Scientist: The target, a transcriptional repressor from Archaea or possibly one domain of it, is: MIDKAKARRSTRQRRLIVDAVKHSLNHPSASDIYATLADSGIGIATIYRQLSALVEDGEIGSVKYQGEVRYDPIIQPHAHIVCSKCDKIWDVELPKEIKNLAPTNGSFEKLDVDLTWKGVCSDCR

The starting design, a 64-residue minibinder, is: SAEELIAMMKMLLKNAGKLSPEELRDEAREMMDFFREYLDEDDSPEIRELYREFTRRFSEALNA

Modelled complex:
């Protein structure tokens, strides 16, 4: 009985966190998610635990920028552009040319690529 | 990762003044469990030292 109640709370909390990531206009940090869900009563440790689990389970992605993990609702392979002035992150498609240049190596069944362009956006010029 | 654990500790420190003693104790206990899970999977000197620092810093909250 206690296990069922704990499982229902965990599932609801997980859904709220996924929705907060998906509704964010930017790649949110854990701090941003905690602030978004302040009225829900979800604790700090629970936010981190659920975000870590969601990334591990492949339900959301993440990108590390300047030592901070930012969460990404897009799990399909793609690339990022980051503005070095305002730290906003854009999602872009991974160009076909880059996919076609991917190396093959018999020791690997699957290769992922982590591609981020850095620049200064028009708002920051 | 150790970066995630550090970020989590910093967030608890920032918000400690807004939490009741019971809420702070509950948060510290949950973070302790998270540290133990990391140590079980990745017993590194960095995570071990961070665990000791967390325990020292939040000892009153954990034992209240």
């Amino acid at each position: 009985m206690i296990d069922k109640a704990k499982a229902r709370r965990s599932t609801r909390q997980r859904r709220l966190i996924v929705d907060a990531v998906k509704h964010s206009l930017n790649h949110p940090s854990a701090s941003d998610i905690y602030a978004t869900l302040a009225d829900s009563g979800i604790g700090i440790a629970t936010i981190y635990r659920q975000l870590s689990a969601l990334v591990e389970d492949g339900e959301i992605g993440s990108v590390k920028y300047q030592g901070e993990v930012r969460y990404d609702p897009i799990i399909q392979p793609h690339a990022h552009i980051v503005c070095s002035k305002c730290d906003k992150i854009w999602d872009v498609e991974l160009p076909k040319e880059i996919k076609n240049l991917a190396p093959t190596n018999g020791s690997f069944e699957k290769l992922d690529v982590d591609l981020t362009w850095k620049g200064v956006c028009s708002d920051c010029r | 990762s150790a970066e995630e654990l550090i970020a989590m500790m910093k967030m608890l420190l920032k918000n400690a003044g807004k939490l009741s003693p019971e809420e702070l104790r509950d948060e510290a206990r949950e973070m302790m469990d998270f540290f133990r899970e990391y140590l079980d999977e990745d017993d590194s000197p960095e995570i071990r030292e961070l665990y000791r620092e967390f325990t020292r810093r939040f000892s009153e909250a954990l034992n209240a």

Where do they meet?

Colleague: All the structures and binding outcomes here are computed, and none is measured. The site is a mostly helical patch of the target that includes Ser31, Tyr34, Ile44, Ala45, Tyr48 and Arg49, with Lys64, Val69 and Tyr71 on neighbouring strands. The binder meets it with its first two helices. The starting design is our initial working design.

Scientist: Evaluate Met11 to Gln with Ser44 to Asp in the binder: better, worse or equivalent?

Colleague: A worse binder, by prediction. Met11, on the first helix, rests against the target's Ser31, Tyr34, Ile44 and Tyr48. Gln keeps only Tyr34 and Ile44, the pose shifts, and the binder's Glu3 loses its salt bridge to the target's Lys64. The binder's loop position 44 makes no lasting contact either way, so I suspect the Gln, though this pair can't establish that.

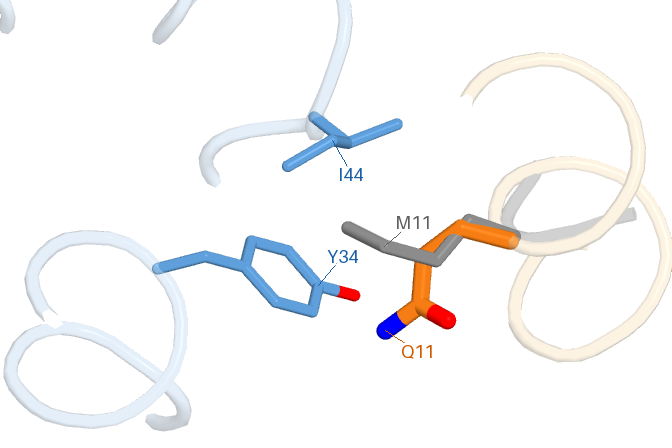
Met11 to Gln near the target's Tyr34 and Ile44, with the old binder laid onto the new pose, the old side chain gray, the new one orange and target residues blue. These views use one predicted model apiece and draw its polar contacts as dashes; the discussion ignores those that don't recur across predictions.

Scientist: Compare a variant carrying Ala7 to Pro and Glu27 to Pro with the working design. Which binds more tightly?

Colleague: The working design is predicted to, by far. The variant has no reliable pose. Ala7 normally touches the target's Tyr48, while Glu27, on the second helix, hydrogen-bonds to the backbone of its Ile44 and Ala45. Proline can't replace those bonds, and either proline could distort its helix.

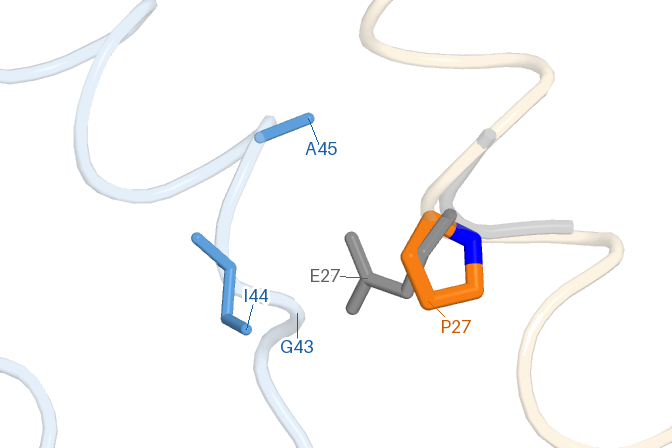
Glu27 to Pro, laid onto the earlier pose beside the target's Gly43, Ile44 and Ala45.

Scientist: Is Glu30 to Phe better, worse or the same?

Colleague: Much worse in the prediction, with no dependable docking. Glu30, on the second helix, only grazes the target's Ala45 and Arg49, so lost contacts explain little. Perhaps the ring is too bulky, or a negative charge near Arg49 matters.

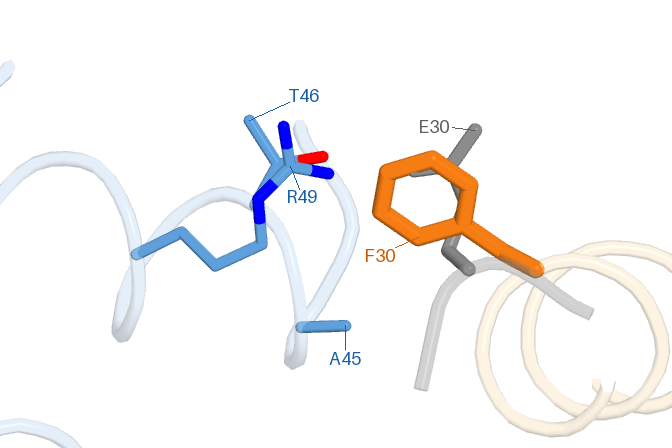
Glu30 to Phe near the target's Ala45, Thr46 and Arg49.

Scientist: How would you rate Met11 to His?

Colleague: Beneficial, most likely. His keeps Met's contacts with the target's Ser31, Tyr34, Ile44 and Tyr48 and adds a hydrogen bond to Tyr48. A flat ring with polar nitrogens plausibly suits this partly aromatic, partly polar spot. The binder's Glu4 also gains a hydrogen bond to the target's Tyr71, and Glu30 a salt bridge to its Arg49. This becomes the working design.

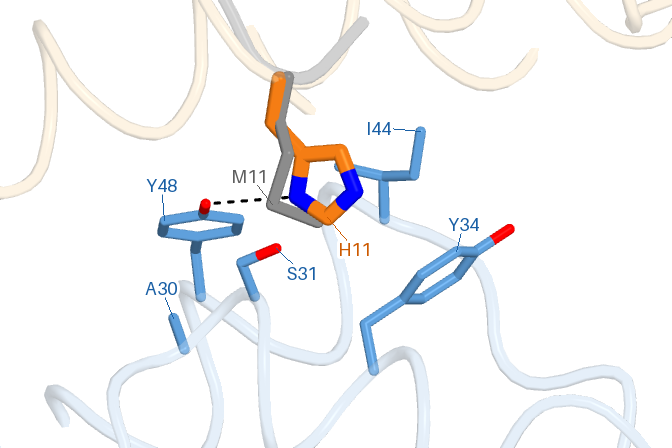
Met11 to His among the target's Ser31, Tyr34, Ile44 and Tyr48.

Scientist: What's your evaluation of Met9 to Leu?

Colleague: It's modelled as a worse binder, so Met9 stays. Neither side chain has a stable contact with the target, and the contacts don't give a direct explanation. The binder's Met31 does lose touch with the target's Ile44 and Ala45, so the helices may settle differently.

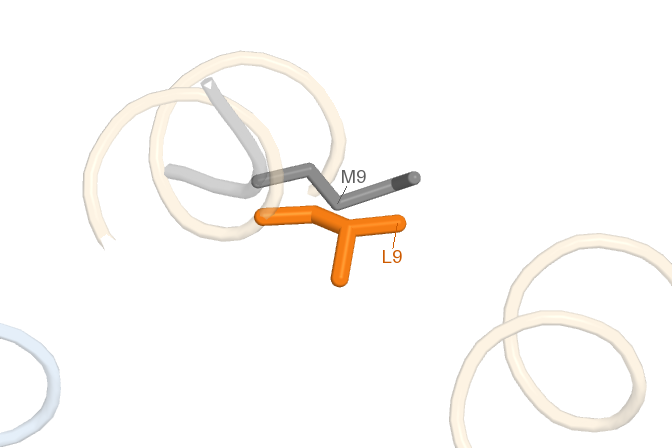
Met9 to Leu, with no target residue near enough to draw.

Scientist: Which binds more tightly, the working design or a variant with Glu3 to Leu and Met8 to Leu?

Colleague: The variant is expected to, and it becomes the working design. Both positions lie on the first helix. Leu3 gives up the salt bridge to the target's Lys64 but still lies against Lys64 and Gly67, and now reaches Val69. Where Met8 touched only the target's Tyr48, Leu8 also meets Ile44 and Ala45, and the binder's Leu12 joins in on Ile44. Broader nonpolar packing seems to outweigh the lost charge pair, though I can't divide the credit between the mutations.

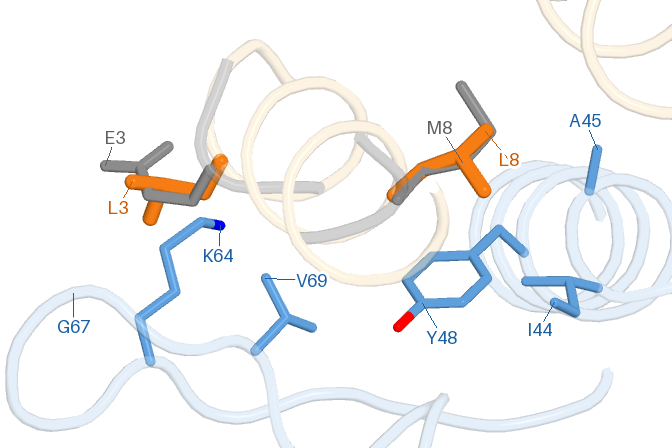
Glu3 to Leu and Met8 to Leu, with the target's Ile44, Ala45, Tyr48, Lys64, Gly67 and Val69.

Scientist: Does Leu12 to Phe with Tyr38 to Arg come out better, worse or the same?

Colleague: Predicted binding is far worse, and no convincing complex forms. Leu12 sits against the target's Ile44, where Phe might be too large. Tyr38, on the second helix, just brushes the target's Ser52, and Arg could bring unwelcome charge toward its Arg49. Either could be responsible.

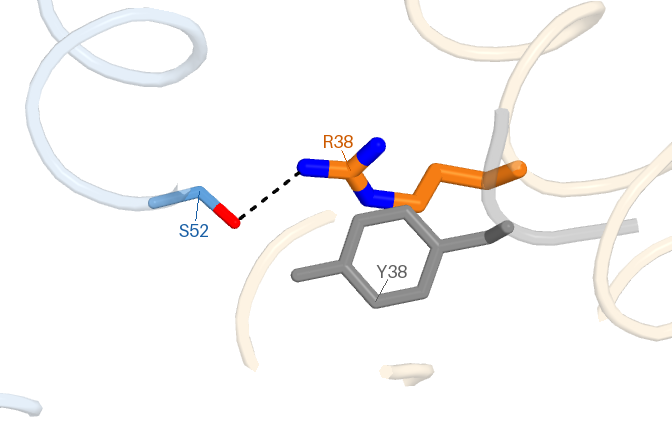
Tyr38 to Arg beside the target's Ser52.

Scientist: Rate His11 to Gln.

Colleague: Very harmful, most likely, as the binder has no reliable placement. His11 combines packing on the target's Ser31, Tyr34, Ile44 and Tyr48 with a hydrogen bond to Tyr48. Gln can hydrogen-bond too, but lacks the ring. Since the less polar Met also supports a pose, I infer that filling this spot well matters more than polarity alone.

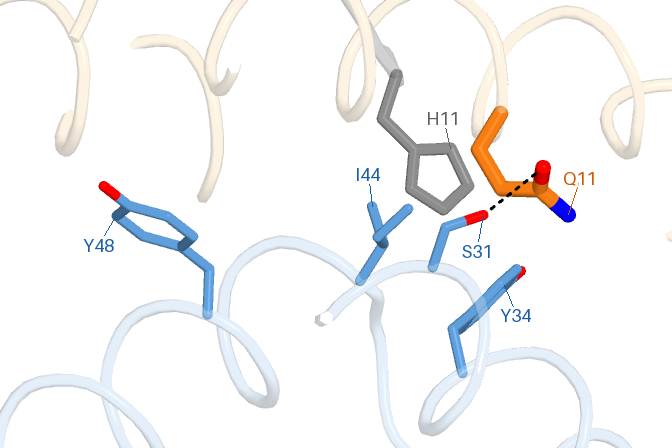
His11 to Gln, with the target's Ser31, Tyr34, Ile44 and Tyr48.

Scientist: Evaluate Ala7 to Gly.

Colleague: A worse binder, as computed. Ala7 touches the target's Tyr48 only lightly. Gly makes a backbone hydrogen bond to that tyrosine, but the binder's His11 loses its hold on the target's Tyr48 and Ser31. Glycine may loosen the helix that positions His11. We keep Ala7.

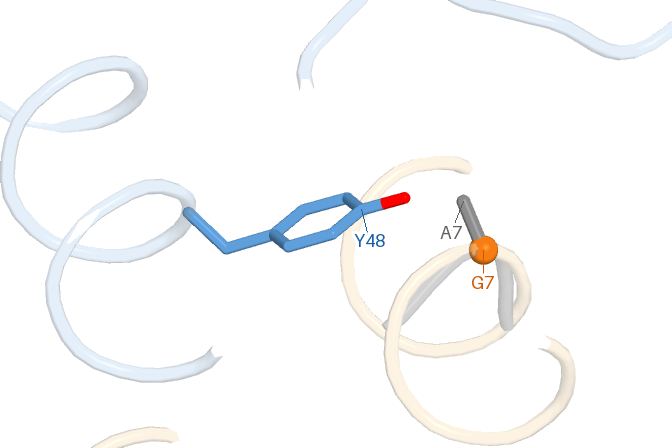
Ala7 to Gly next to the target's Tyr48.

Scientist: Compare Glu30 to Tyr plus Met31 to Phe with the working design.

Colleague: The working design has much stronger predicted binding, and the variant's docking is unresolved. Glu30 now lies against the target's Ala45 and forms a salt bridge with Arg49, which Tyr can't do. Met31 hardly reaches that Ala45. The result echoes Phe at position 30, suggesting rings suit that position poorly, but Phe31 may contribute.

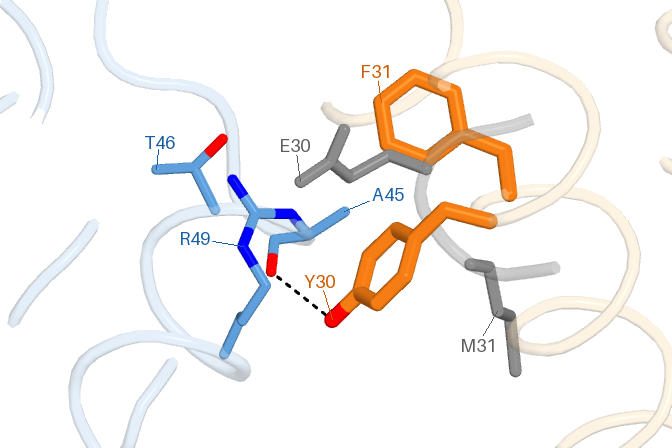
Glu30 to Tyr and Met31 to Phe near the target's Ala45, Thr46 and Arg49.

Scientist: Is Leu3 to Glu better, worse or the same?

Colleague: Far worse by prediction, with no trustworthy pose. Leu3 covers the target's Lys64, Gly67 and Val69, and a carboxylate is probably a poor partner for the valine. This single reversal shows that Leu3 matters in the working design. Earlier designs docked with Glu3, though, so its effect appears to depend on the rest of the interface.

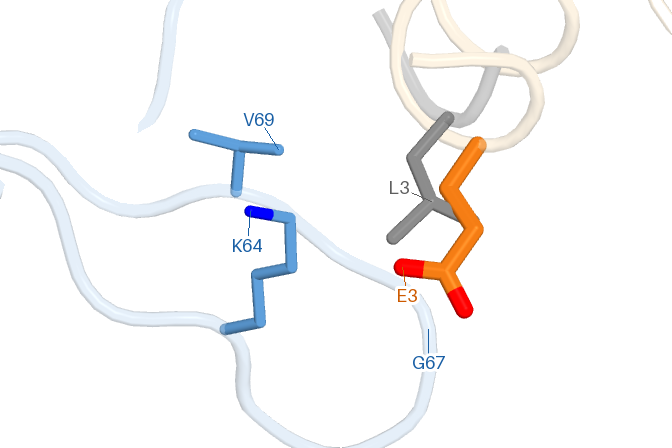
Leu3 to Glu, laid onto the earlier pose by the target's Lys64, Gly67 and Val69.

Scientist: How do you rate Phe34 to Trp?

Colleague: Probably beneficial, and it becomes the working design. From the second helix, both rings lie against the target's Tyr48, Arg49 and Ser52. With the partners unchanged, the reason is uncertain, but the larger indole may cover the tyrosine and arginine more fully.

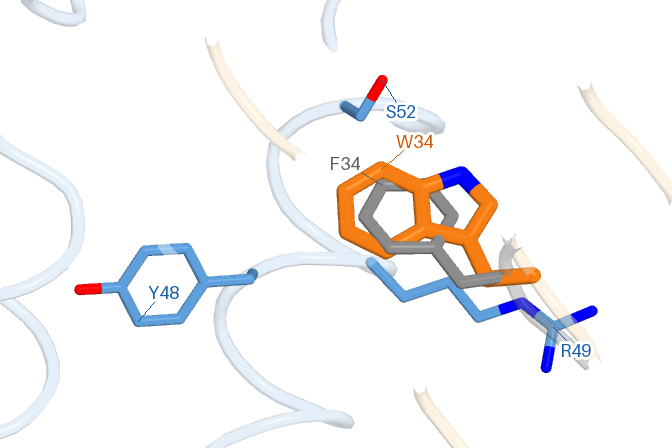
Phe34 to Trp against the target's Tyr48, Arg49 and Ser52.

Scientist: Evaluate Ser1 to Tyr together with His11 to Ser.

Colleague: The prediction is a much worse binder. Ser1 scarcely meets the target, whereas Tyr1 hydrogen-bonds to its Glu56. Ser11 keeps the contact and hydrogen bond with the target's Tyr48 but no longer reaches Ser31, Tyr34 or Ile44. The binder's Glu4 also loses its bonds to the target's Ser52 and Tyr71. That fits a need for packing at position 11, although Tyr1 may share the blame.

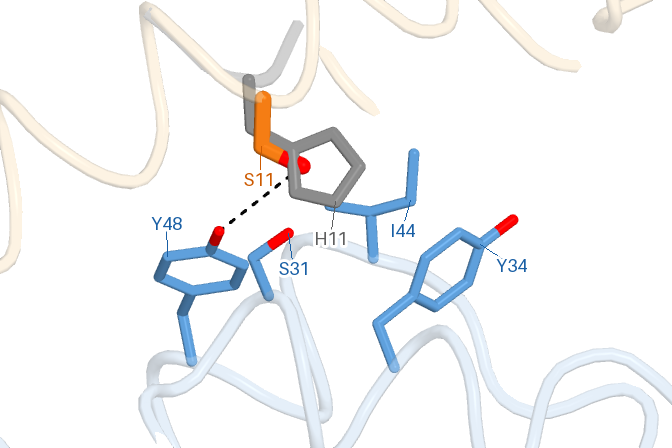
His11 to Ser, with the target's Ser31, Tyr34, Ile44 and Tyr48.

Scientist: Which is tighter, the Ala7 to Leu variant or the working design?

Colleague: Neither; they look about equivalent in the prediction. Leu keeps Ala's contact with the target's Tyr48 and extends to Glu68 and Val69. There seems to be room here, but the extra contact brings no clear benefit, so Ala7 stays.

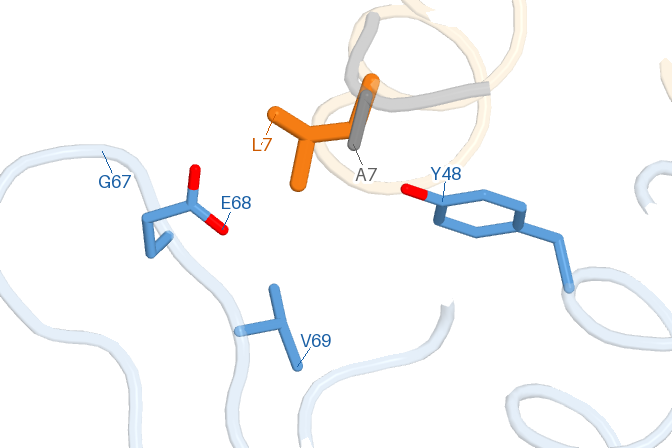
Ala7 to Leu near the target's Tyr48, Gly67, Glu68 and Val69.

Scientist: Would Trp34 to Glu be better, worse or the same?

Colleague: It's expected to be far worse, with no credible binding pose. Glu might pair with the target's Arg49, but it removes the broad surface lying across Tyr48, Arg49 and Ser52. Both Phe and Trp support docking, so the aromatic face is probably what counts.

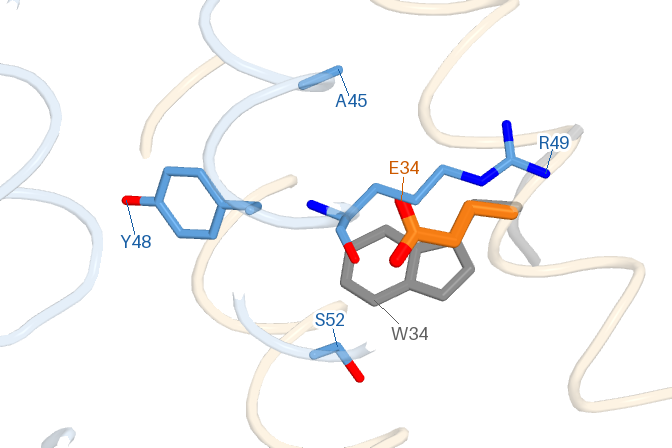
Trp34 to Glu, laid onto the earlier pose with the target's Ala45, Tyr48, Arg49 and Ser52.

Scientist: Rate Leu3 to Tyr combined with Trp34 to Glu.

Colleague: Most likely very harmful, again without a well-defined pose. It replaces both the leucine on the target's Lys64, Gly67 and Val69 and the ring on its Tyr48, Arg49 and Ser52. Glu34 is enough to do this alone, so we learn only that Tyr3 doesn't rescue it.

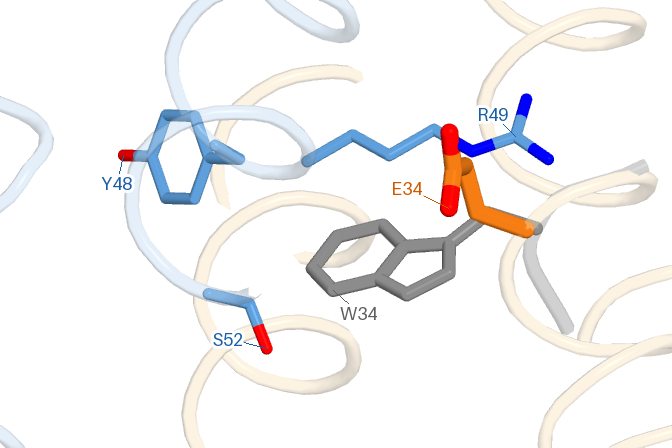
Trp34 to Glu in the paired variant, laid onto the earlier pose by the target's Tyr48, Arg49 and Ser52.

Scientist: Which design comes out best overall?

Colleague: The one with Glu3 to Leu, Met8 to Leu, Met11 to His and Phe34 to Trp. It is predicted to bind far better than the start, and its modelled interface is confident. Its sequence is: SALELIALMKHLLKNAGKLSPEELRDEAREMMDWFREYLDEDDSPEIRELYREFTRRFSEALNA

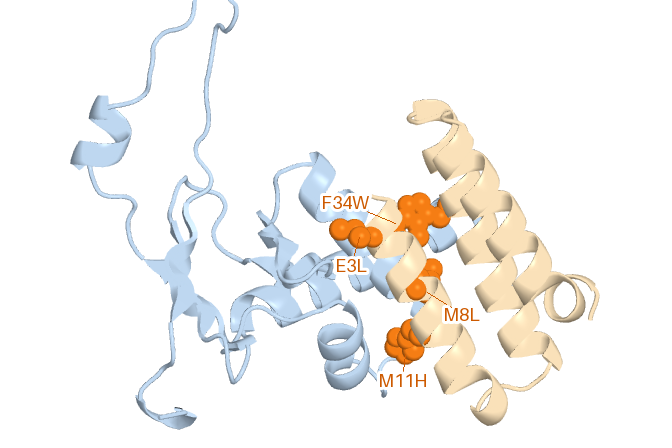
The whole final complex, with the target pale blue, the binder pale orange and the side chains that differ from the start as orange spheres.

Scientist: So what does this target want from a binder?

Colleague: The predictions favor close packing around the target's Ile44 and Tyr48. On the binder's first helix, that means His at 11, which both packs and hydrogen-bonds, supported by Leu8 and Leu12, while Leu3 covers the target's Val69. Position 7 accepts Ala or Leu. On the second helix, they favor a large aromatic at 34, with Trp ahead of Phe.

The favored design surrounds this core with glutamates. Glu4 bonds to the target's Ser52 and Tyr71, Glu27 to the backbone of its Ile44 and Ala45, and Glu30 and Glu37 pair with its Arg49, though not all are tested individually.

The predictions argue against Glu at 3 or 34 in this interface, Gln and probably Ser at 11, rings at 30, Gly at 7, and probably prolines within these helices. Even Met9, with no steady target contact, is predicted to do better left in place than changed to Leu.